# Reading a nanobody interface on KHNYN

An aspartate on a strand of the target offers a negative charge beside a patch of leucines and serines. The target is the RNase NYN domain of human KHNYN, and the binder is a nanobody. All structures and binding outcomes here are computational estimates, and none has been measured.

Target sequence: LRHIVIDGSNVAMVHGLQHYFSSRGIAIAVQYFWDRGHRDITVFVPQWRFSKDAKVRESHFLQKLYSLSLLSLTPSRVMDGKRISSYDDRFMVKLAEETDGIIVSNDQFRDLAEESEKWMAIIRERLLPFTFVGNLFMVPDDPLGRNGPTLDE

Starting nanobody: EVQLVESGGGLVQPGGSLRLSCAASGFTFSLYTLSWVRQAPGKGLEWIGRILGDGFTDYNPSLKSLVTISRDNSKNTLYLQMNSLRAEDTATYYCARPKYPSAGPPDLVLRYLAYWGQGTTVTVSS

The two are predicted to dock like this:
């Protein structure tokens, strides 16, 4: 089975209806892949989401994932008082490249695709979009096309 | 192929200092948290500490005052500085990397280390 690399911030915000960071959303996504037999799961979450001011709902889900060593905590890079989200994106693409992994995110990673031909190929072929309907996590039946890799490969 | 090669071990007098190096290859060094672990003769593994890709460090509390972990991402090299060495610090010292760049509670770190160097032996003796 392929390595599953989860864009924690993207998943959390989609489940949180773009209004809040939902740790439950991340837990649901992890459970979805776990129930399908995946054990090689890495969830990227910015390190600052563990601070007291993080605006994280149901943070006990995030703590549980930490206790299972499933989180990769990314550094917060602050430039002129603003966080730079593309830093996390770069880590995810590099990890997927190295492990032949699948990236779970609705982000298109356009700036990284333009930066590198091999990253463009990864984004085209190994990016798995998802949908939430309430607490139901769903991915396309044929997520990478009939000629692309499957989750079970 | 992931490779980790420790060096810098040897004989040192009590109270001395020693800096160990770990040369890494076969992976994107800056992505990964790296650990130092030691094993004294006849004893189990003892986690010393770890360093994240950005340089944040986390140490075994019993060793925190005696060691400093650093990395040079441009040289793909991990370092362990040890000071005020005692006979009980005699051990084989390993650098190690998890399978993925995960972060979890320090008491679980040893369970998730997947790639190990061959070790370098430090002997503290007068």
């Amino acid at each position: 089975l392929r390595h599953i690399v989860i864009d924690g911030s993207n998943v959390a915000m989609v489940h949180g209806l773009q209004h809040y960071f939902s740790s439950r959303g991340i837990a649901i996504a992890v459970q979805y892949f776990w129930d399908r037999g995946h054990r090689d799961i890495t969830v990227f979450v910015p390190q600052w989401r563990f601070s007291k001011d993080a605006k994280v709902r149901e943070s006990h889900f995030l703590q549980k994932l930490y206790s299972l060593s499933l989180l990769s905590l990314t550094p917060s890079r602050v430039m002129d008082g603003k966080r730079i989200s593309s830093y996390d994106d770069r880590f995810m693409v590099k990890l997927a490249e190295e492990t032949d992994g699948i990236i779970v995110s609705n982000d298109q990673f356009r700036d990284l695709a333009e930066e590198s031909e091999k990253w463009m190929a990864i984004i085209r072929e190994r990016l798995l979009p998802f949908t939430f309907v309430g607490n139901l996590f769903m991915v396309p039946d044929d997520p990478l096309g009939r000629n692309g890799p499957t989750l079970d490969e | 192929e992931v490779q980790l090669v420790e060096s810098g071990g040897g004989l040192v007098q009590p109270g001395g200092s020693l800096r160990l190096s770990c040369a890494a290859s076969g992976f994107t060094f800056s992505l990964y948290t790296l650990s130092w672990v030691r094993q004294a003769p006849g004893k189990g593994l003892e986690w010393i500490g770890r360093i994240l890709g950005d340089g944040f460090t986390d140490y075994n509390p019993s060793l925190k005052s005696l060691v400093t972990i650093s990395r040079d991402n441009s040289k793909n090299t991990l370092y362990l500085q040890m000071n005020s060495l005692r006979a009980e610090d005699t051990a084989t010292y390993y650098c190690a990397r998890p399978k993925y760049p995960s972060a979890g509670p320090p008491d679980l770190v040893l369970r998730y280390l997947a790639y190990w160097g061959q070790g370098t032996t430090v002997t503290v003796s007068s």

Numbering is sequential along each chain and follows no antibody scheme. Initially, Lys99 and Tyr100 in the binder's CDR3 loop engage that aspartate, Asp40, and the loop continues along target residues Tyr66 to Leu73. CDR1 meets the target helix carrying Phe91, Leu95 and Glu98. Each variant is compared with the working design, the best so far.

## 1. Pro101Leu/Gly104Tyr

Predicted binding is far weaker with Pro101Leu/Gly104Tyr. Originally, binder Pro101 rests against target Leu95, and the backbones of Pro101 and Gly104 hydrogen-bond to target Ser72 and Tyr66, respectively. The variant has no reliable placement. Lost rigidity or added bulk could be responsible, but the mutations cannot be separated here.

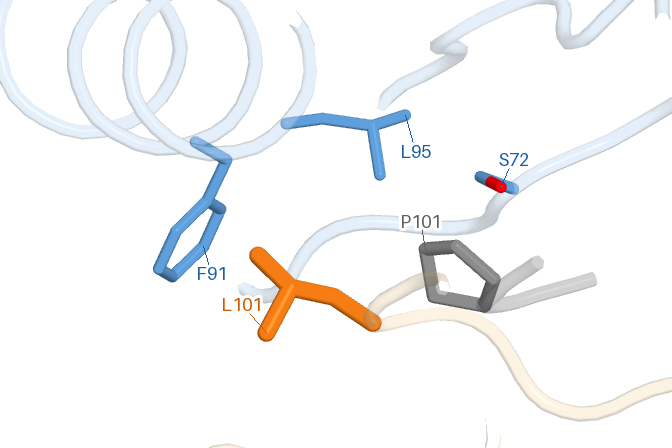
Pro101Leu is shown with target Ser72, Phe91 and Leu95, with the old side chain gray, the new one orange and target residues blue. These views use one predicted model apiece and draw its polar contacts as dashes; the text follows the consensus of the predictions, so the two can differ.

## 2. Tyr112Ser

Computed binding goes down with Tyr112Ser. The binder's tyrosine, late in CDR3, lies against target Ser69, whereas the serine variant's position is uncertain. A small hydroxyl side chain probably cannot replace the ring's broad surface.

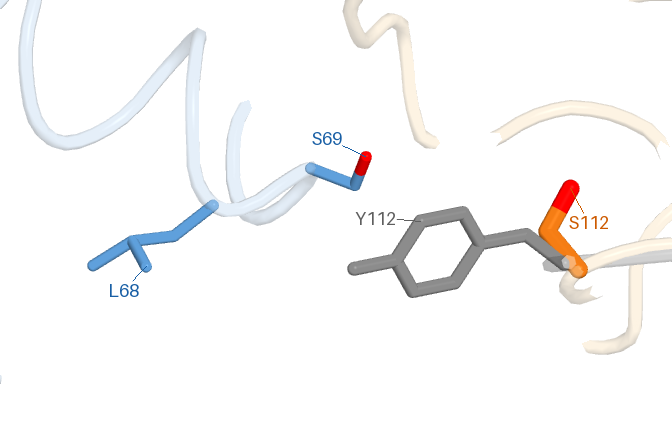
Tyr112Ser is shown with target Leu68 and Ser69.

## 3. Ser102Thr

Ser102Thr makes predicted affinity rise slightly and joins the working design. In CDR3, serine only grazes the target. Threonine nestles against target Thr42, Ser69, Leu70 and Leu71 and hydrogen-bonds to the Ser69 backbone, although binder Ala103 loses contact with target Leu73. The extra methyl group seems to fill spare room while the hydroxyl stays available.

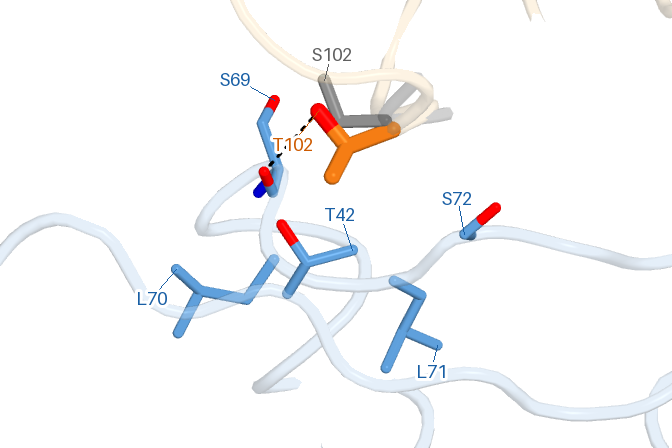
Ser102Thr is shown with target Thr42 and Ser69 through Ser72.

## 4. Thr102Lys

Thr102Lys is computed to be unfavorable, so threonine stays. Lysine still touches target Thr42 and Ser69, but gives up Leu70 and Leu71 and hydrogen-bonds to the backbone of Ile41 instead of Ser69. Contacts also shift in all the CDR loops. The site appears to suit a compact branch better than a long, charged chain.

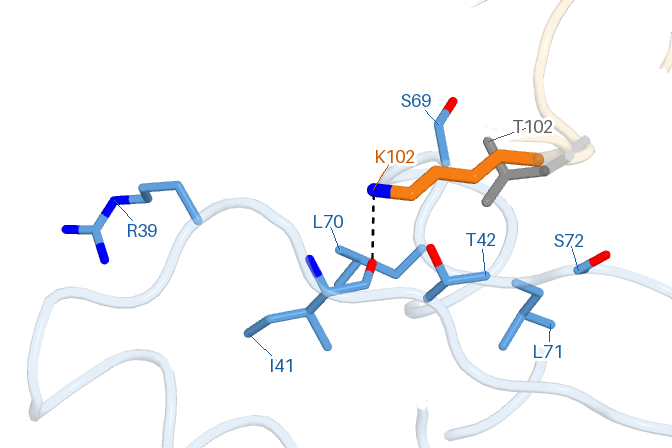
Thr102Lys appears among target residues including Ile41, Thr42 and Ser69.

## 5. Leu31Phe/Phe56Tyr

With Leu31Phe/Phe56Tyr, the modelled interaction gets much weaker. Beforehand, CDR1 Leu31 lies against target Phe91, while CDR2 Phe56 merely brushes target Gln47. The variant yields no trustworthy arrangement. A ring at position 31 may crowd the target helix, though neither mutation is tested alone.

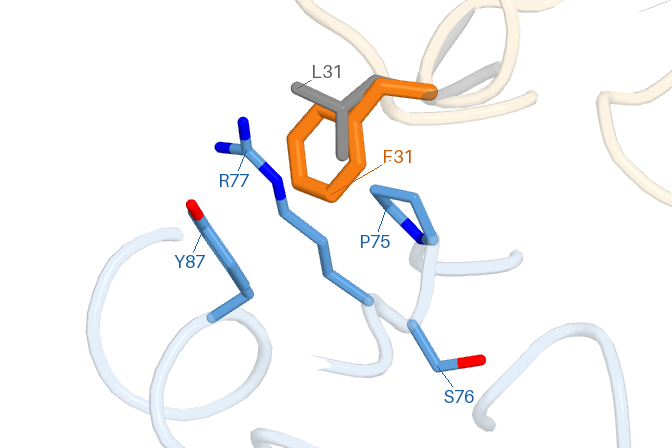
Leu31Phe is shown with target Pro75, Ser76, Arg77 and Tyr87, with the old binder laid onto the new pose.

## 6. Leu52Val

Leu52Val leaves predicted binding essentially unchanged and is not kept. CDR2 Leu52 only skims target Gln47, and the shorter valine finds no lasting partner. Elsewhere, binder Leu31 gains contact with target Leu95 while binder Tyr100 loses target Thr99. Trimming this marginal side chain apparently costs little.

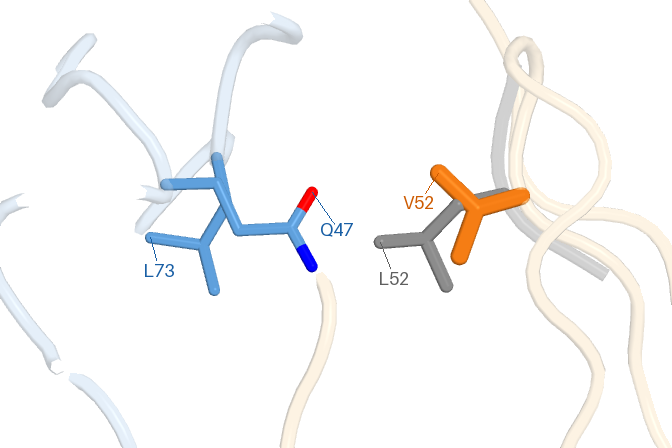
Leu52Val is shown with target Gln47 and Leu73.

## 7. Phe27Lys

Predicted affinity falls with Phe27Lys. In CDR1, lysine lies against target Glu98, which phenylalanine hardly reaches, but it forms no salt bridge. Meanwhile, binder Thr28 still touches Glu98 but loses its hydrogen bonds to it. That loss plausibly outweighs any benefit of bringing opposite charges together.

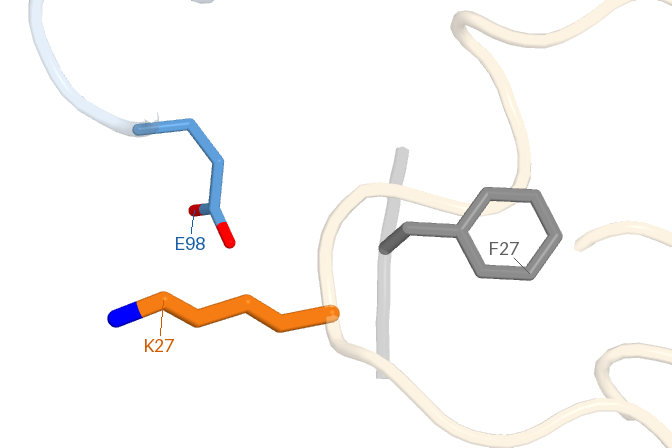
Phe27Lys is shown with target Glu98.

## 8. Pro101Thr

Computed binding goes down sharply with Pro101Thr. The binder's proline contacts target Leu95 and makes a backbone hydrogen bond to target Ser72, but the threonine variant cannot be placed with confidence. This result and the earlier leucine-containing pair both fit the idea that the proline ring holds CDR3 in shape.

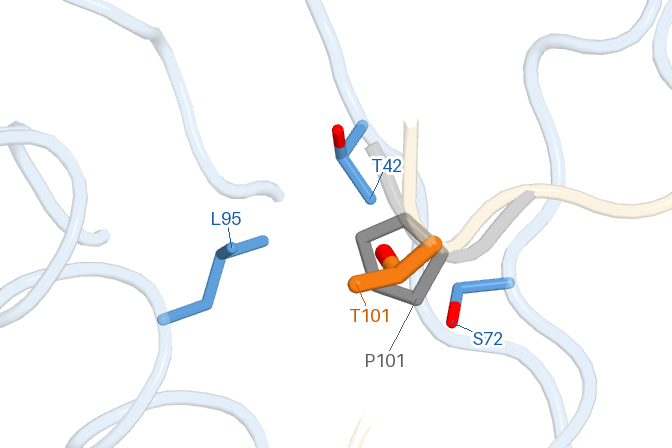
Pro101Thr appears with target Thr42, Ser72 and Leu95.

## 9. Pro105Val/Tyr112Val

The pair Pro105Val/Tyr112Val is computed to be strongly unfavorable. In the working design, Pro105 covers target Tyr66 and Ser67, and Tyr112 meets target Ser69. With the valines, no dependable complex emerges. Losing the tyrosine may hurt as it does in variant 2, but the proline's share is unknown.

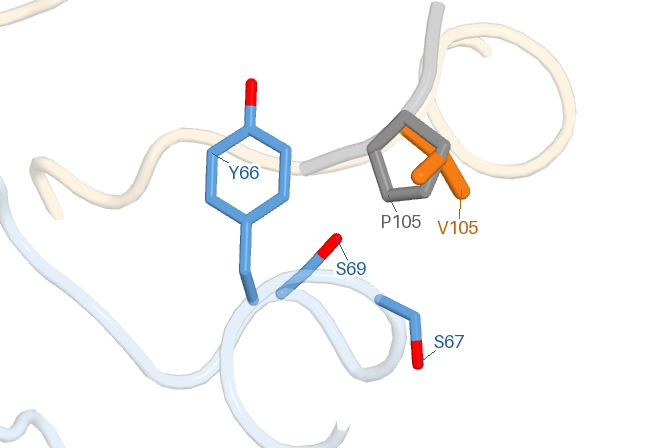
Pro105Val is shown with target Tyr66, Ser67 and Ser69.

## 10. Leu52Phe/Thr102Phe

Leu52Phe/Thr102Phe makes predicted binding far weaker and leaves the binding geometry unresolved. Binder Leu52 is peripheral, whereas Thr102 fits closely between target Thr42 and Ser69 through Leu71. An aromatic ring may overfill that space, although an effect from position 52 cannot be excluded.

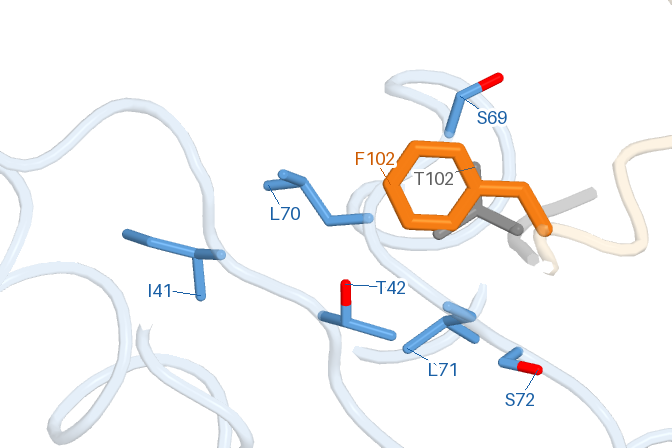
Thr102Phe is shown with target Ile41, Thr42 and Ser69 through Ser72.

## 11. Thr102Lys/Gly104Leu

Predicted affinity falls steeply with Thr102Lys/Gly104Leu. The model is too uncertain to show what replaces the packing of binder Thr102 or the backbone bond from binder Gly104 to target Tyr66. Since lysine alone costs less, leucine probably adds a penalty, perhaps through its bulk.

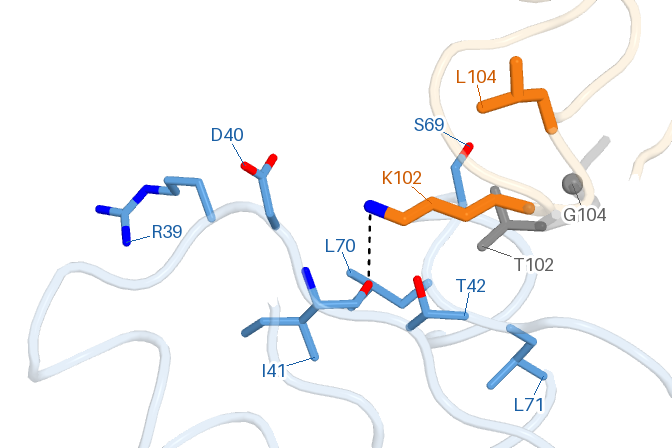
Thr102Lys/Gly104Leu is shown with target Arg39 through Thr42 and Ser69 through Leu71.

## 12. Ala103Ser/Gly104Ser

With Ala103Ser/Gly104Ser, the modelled interaction gets much stronger, and both serines enter the working design. Their backbones keep the hydrogen bonds to target Leu71 and Tyr66, respectively, and Ser104 adds contact with target Ser69. Elsewhere, binder Leu31, Tyr32 and Leu108 gain packing against target Lys94, Glu98 and Ser67, in that order. Replacing flexible glycine with a small side chain may steady the loop, but this variant cannot divide the credit.

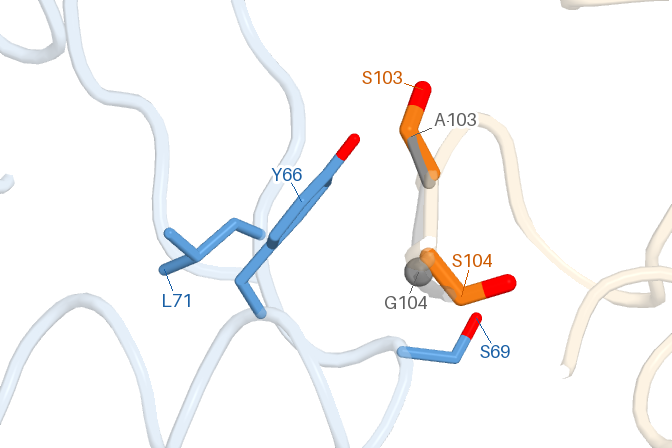
Ala103Ser/Gly104Ser is shown with target Tyr66, Ser69 and Leu71.

## 13. Tyr100Asn

Computed binding goes up slightly with Tyr100Asn, which is carried forward. Asparagine keeps the contact with target His3 and a hydrogen bond to target Asp40, while shedding the ring's packing against Asp40 and target Thr99. Hydrogen bonding seems to matter more than size here, though the contacts do not explain the small gain.

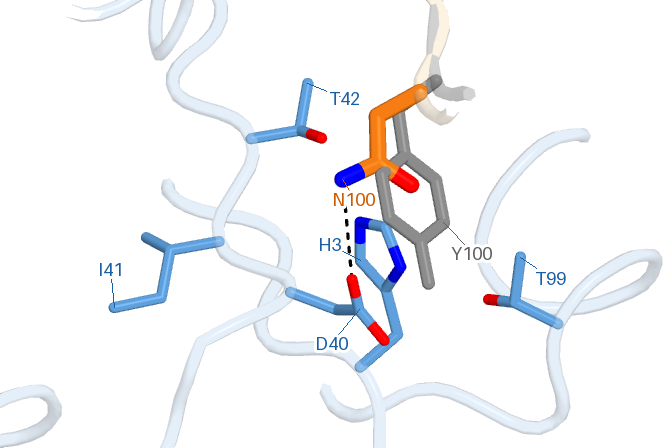
Tyr100Asn appears among target residues including His3, Asp40 and Thr99.

## 14. Ser104Gly

Predicted binding is far weaker after Ser104Gly, so serine stays. Glycine removes the side chain that meets target Ser69, and the nanobody no longer settles convincingly. This isolates a contribution from binder Ser104 in the present sequence, possibly through both packing and loop restraint. The separate value of Ser103 remains unknown.

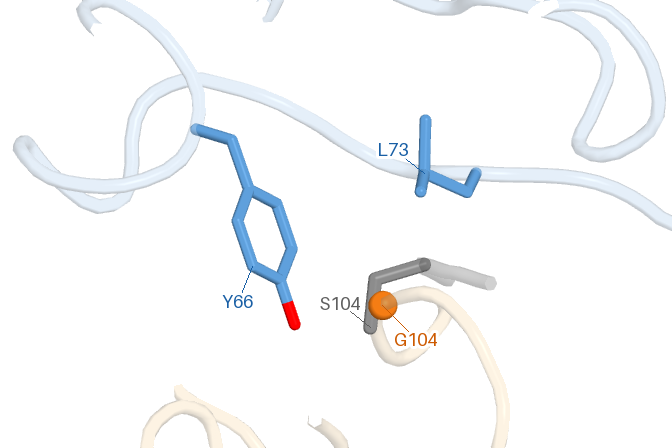
Ser104Gly is shown with target Tyr66 and Leu73, with the old binder laid onto the new pose.

## What this target wants

The best design overall carries Tyr100Asn/Ser102Thr/Ala103Ser/Gly104Ser. Its interface is confidently modelled, and its predicted binding is far stronger than that of the starting nanobody.

Final nanobody: EVQLVESGGGLVQPGGSLRLSCAASGFTFSLYTLSWVRQAPGKGLEWIGRILGDGFTDYNPSLKSLVTISRDNSKNTLYLQMNSLRAEDTATYYCARPKNPTSSPPDLVLRYLAYWGQGTTVTVSS

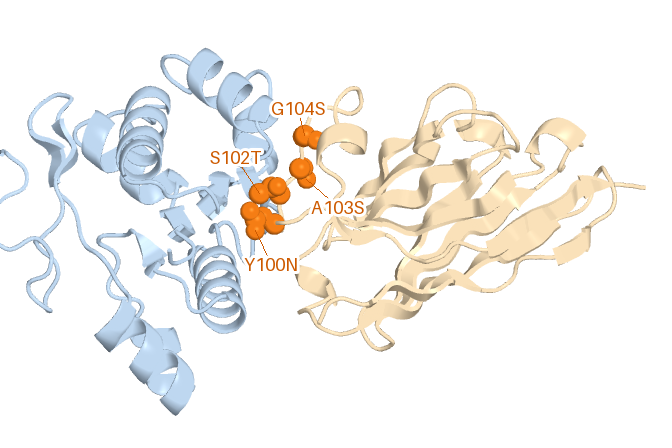
The final complex shows the target in pale blue and the binder in pale orange, with side chains that differ from the start as orange spheres.

The predictions favor a CDR3 with a compact center. Binder Lys99 forms a salt bridge with target Asp40, supported by a hydrogen-bond donor at 100. Along target Tyr66 to Ser72, the preferred loop has proline at 101, a small branched hydroxyl side chain at 102, backbone pairing at 103 and serine at 104. Binder Pro105, Leu108 and aromatic Tyr112 complete this patch.

Outside CDR3, the favored model sets nonpolar binder Leu31 against target Phe91, Lys94 and Leu95, while binder Thr28 and Tyr32 hydrogen-bond to target Glu98. Binder Asp54 rests on target Pro75.

The predictions argue against replacing binder Pro101, shrinking Tyr112, restoring glycine at 104, or placing lysine at 27 or 102. Bulky hydrophobic or aromatic side chains at 102 and 104 also look unfavorable, though that evidence comes only from paired mutations.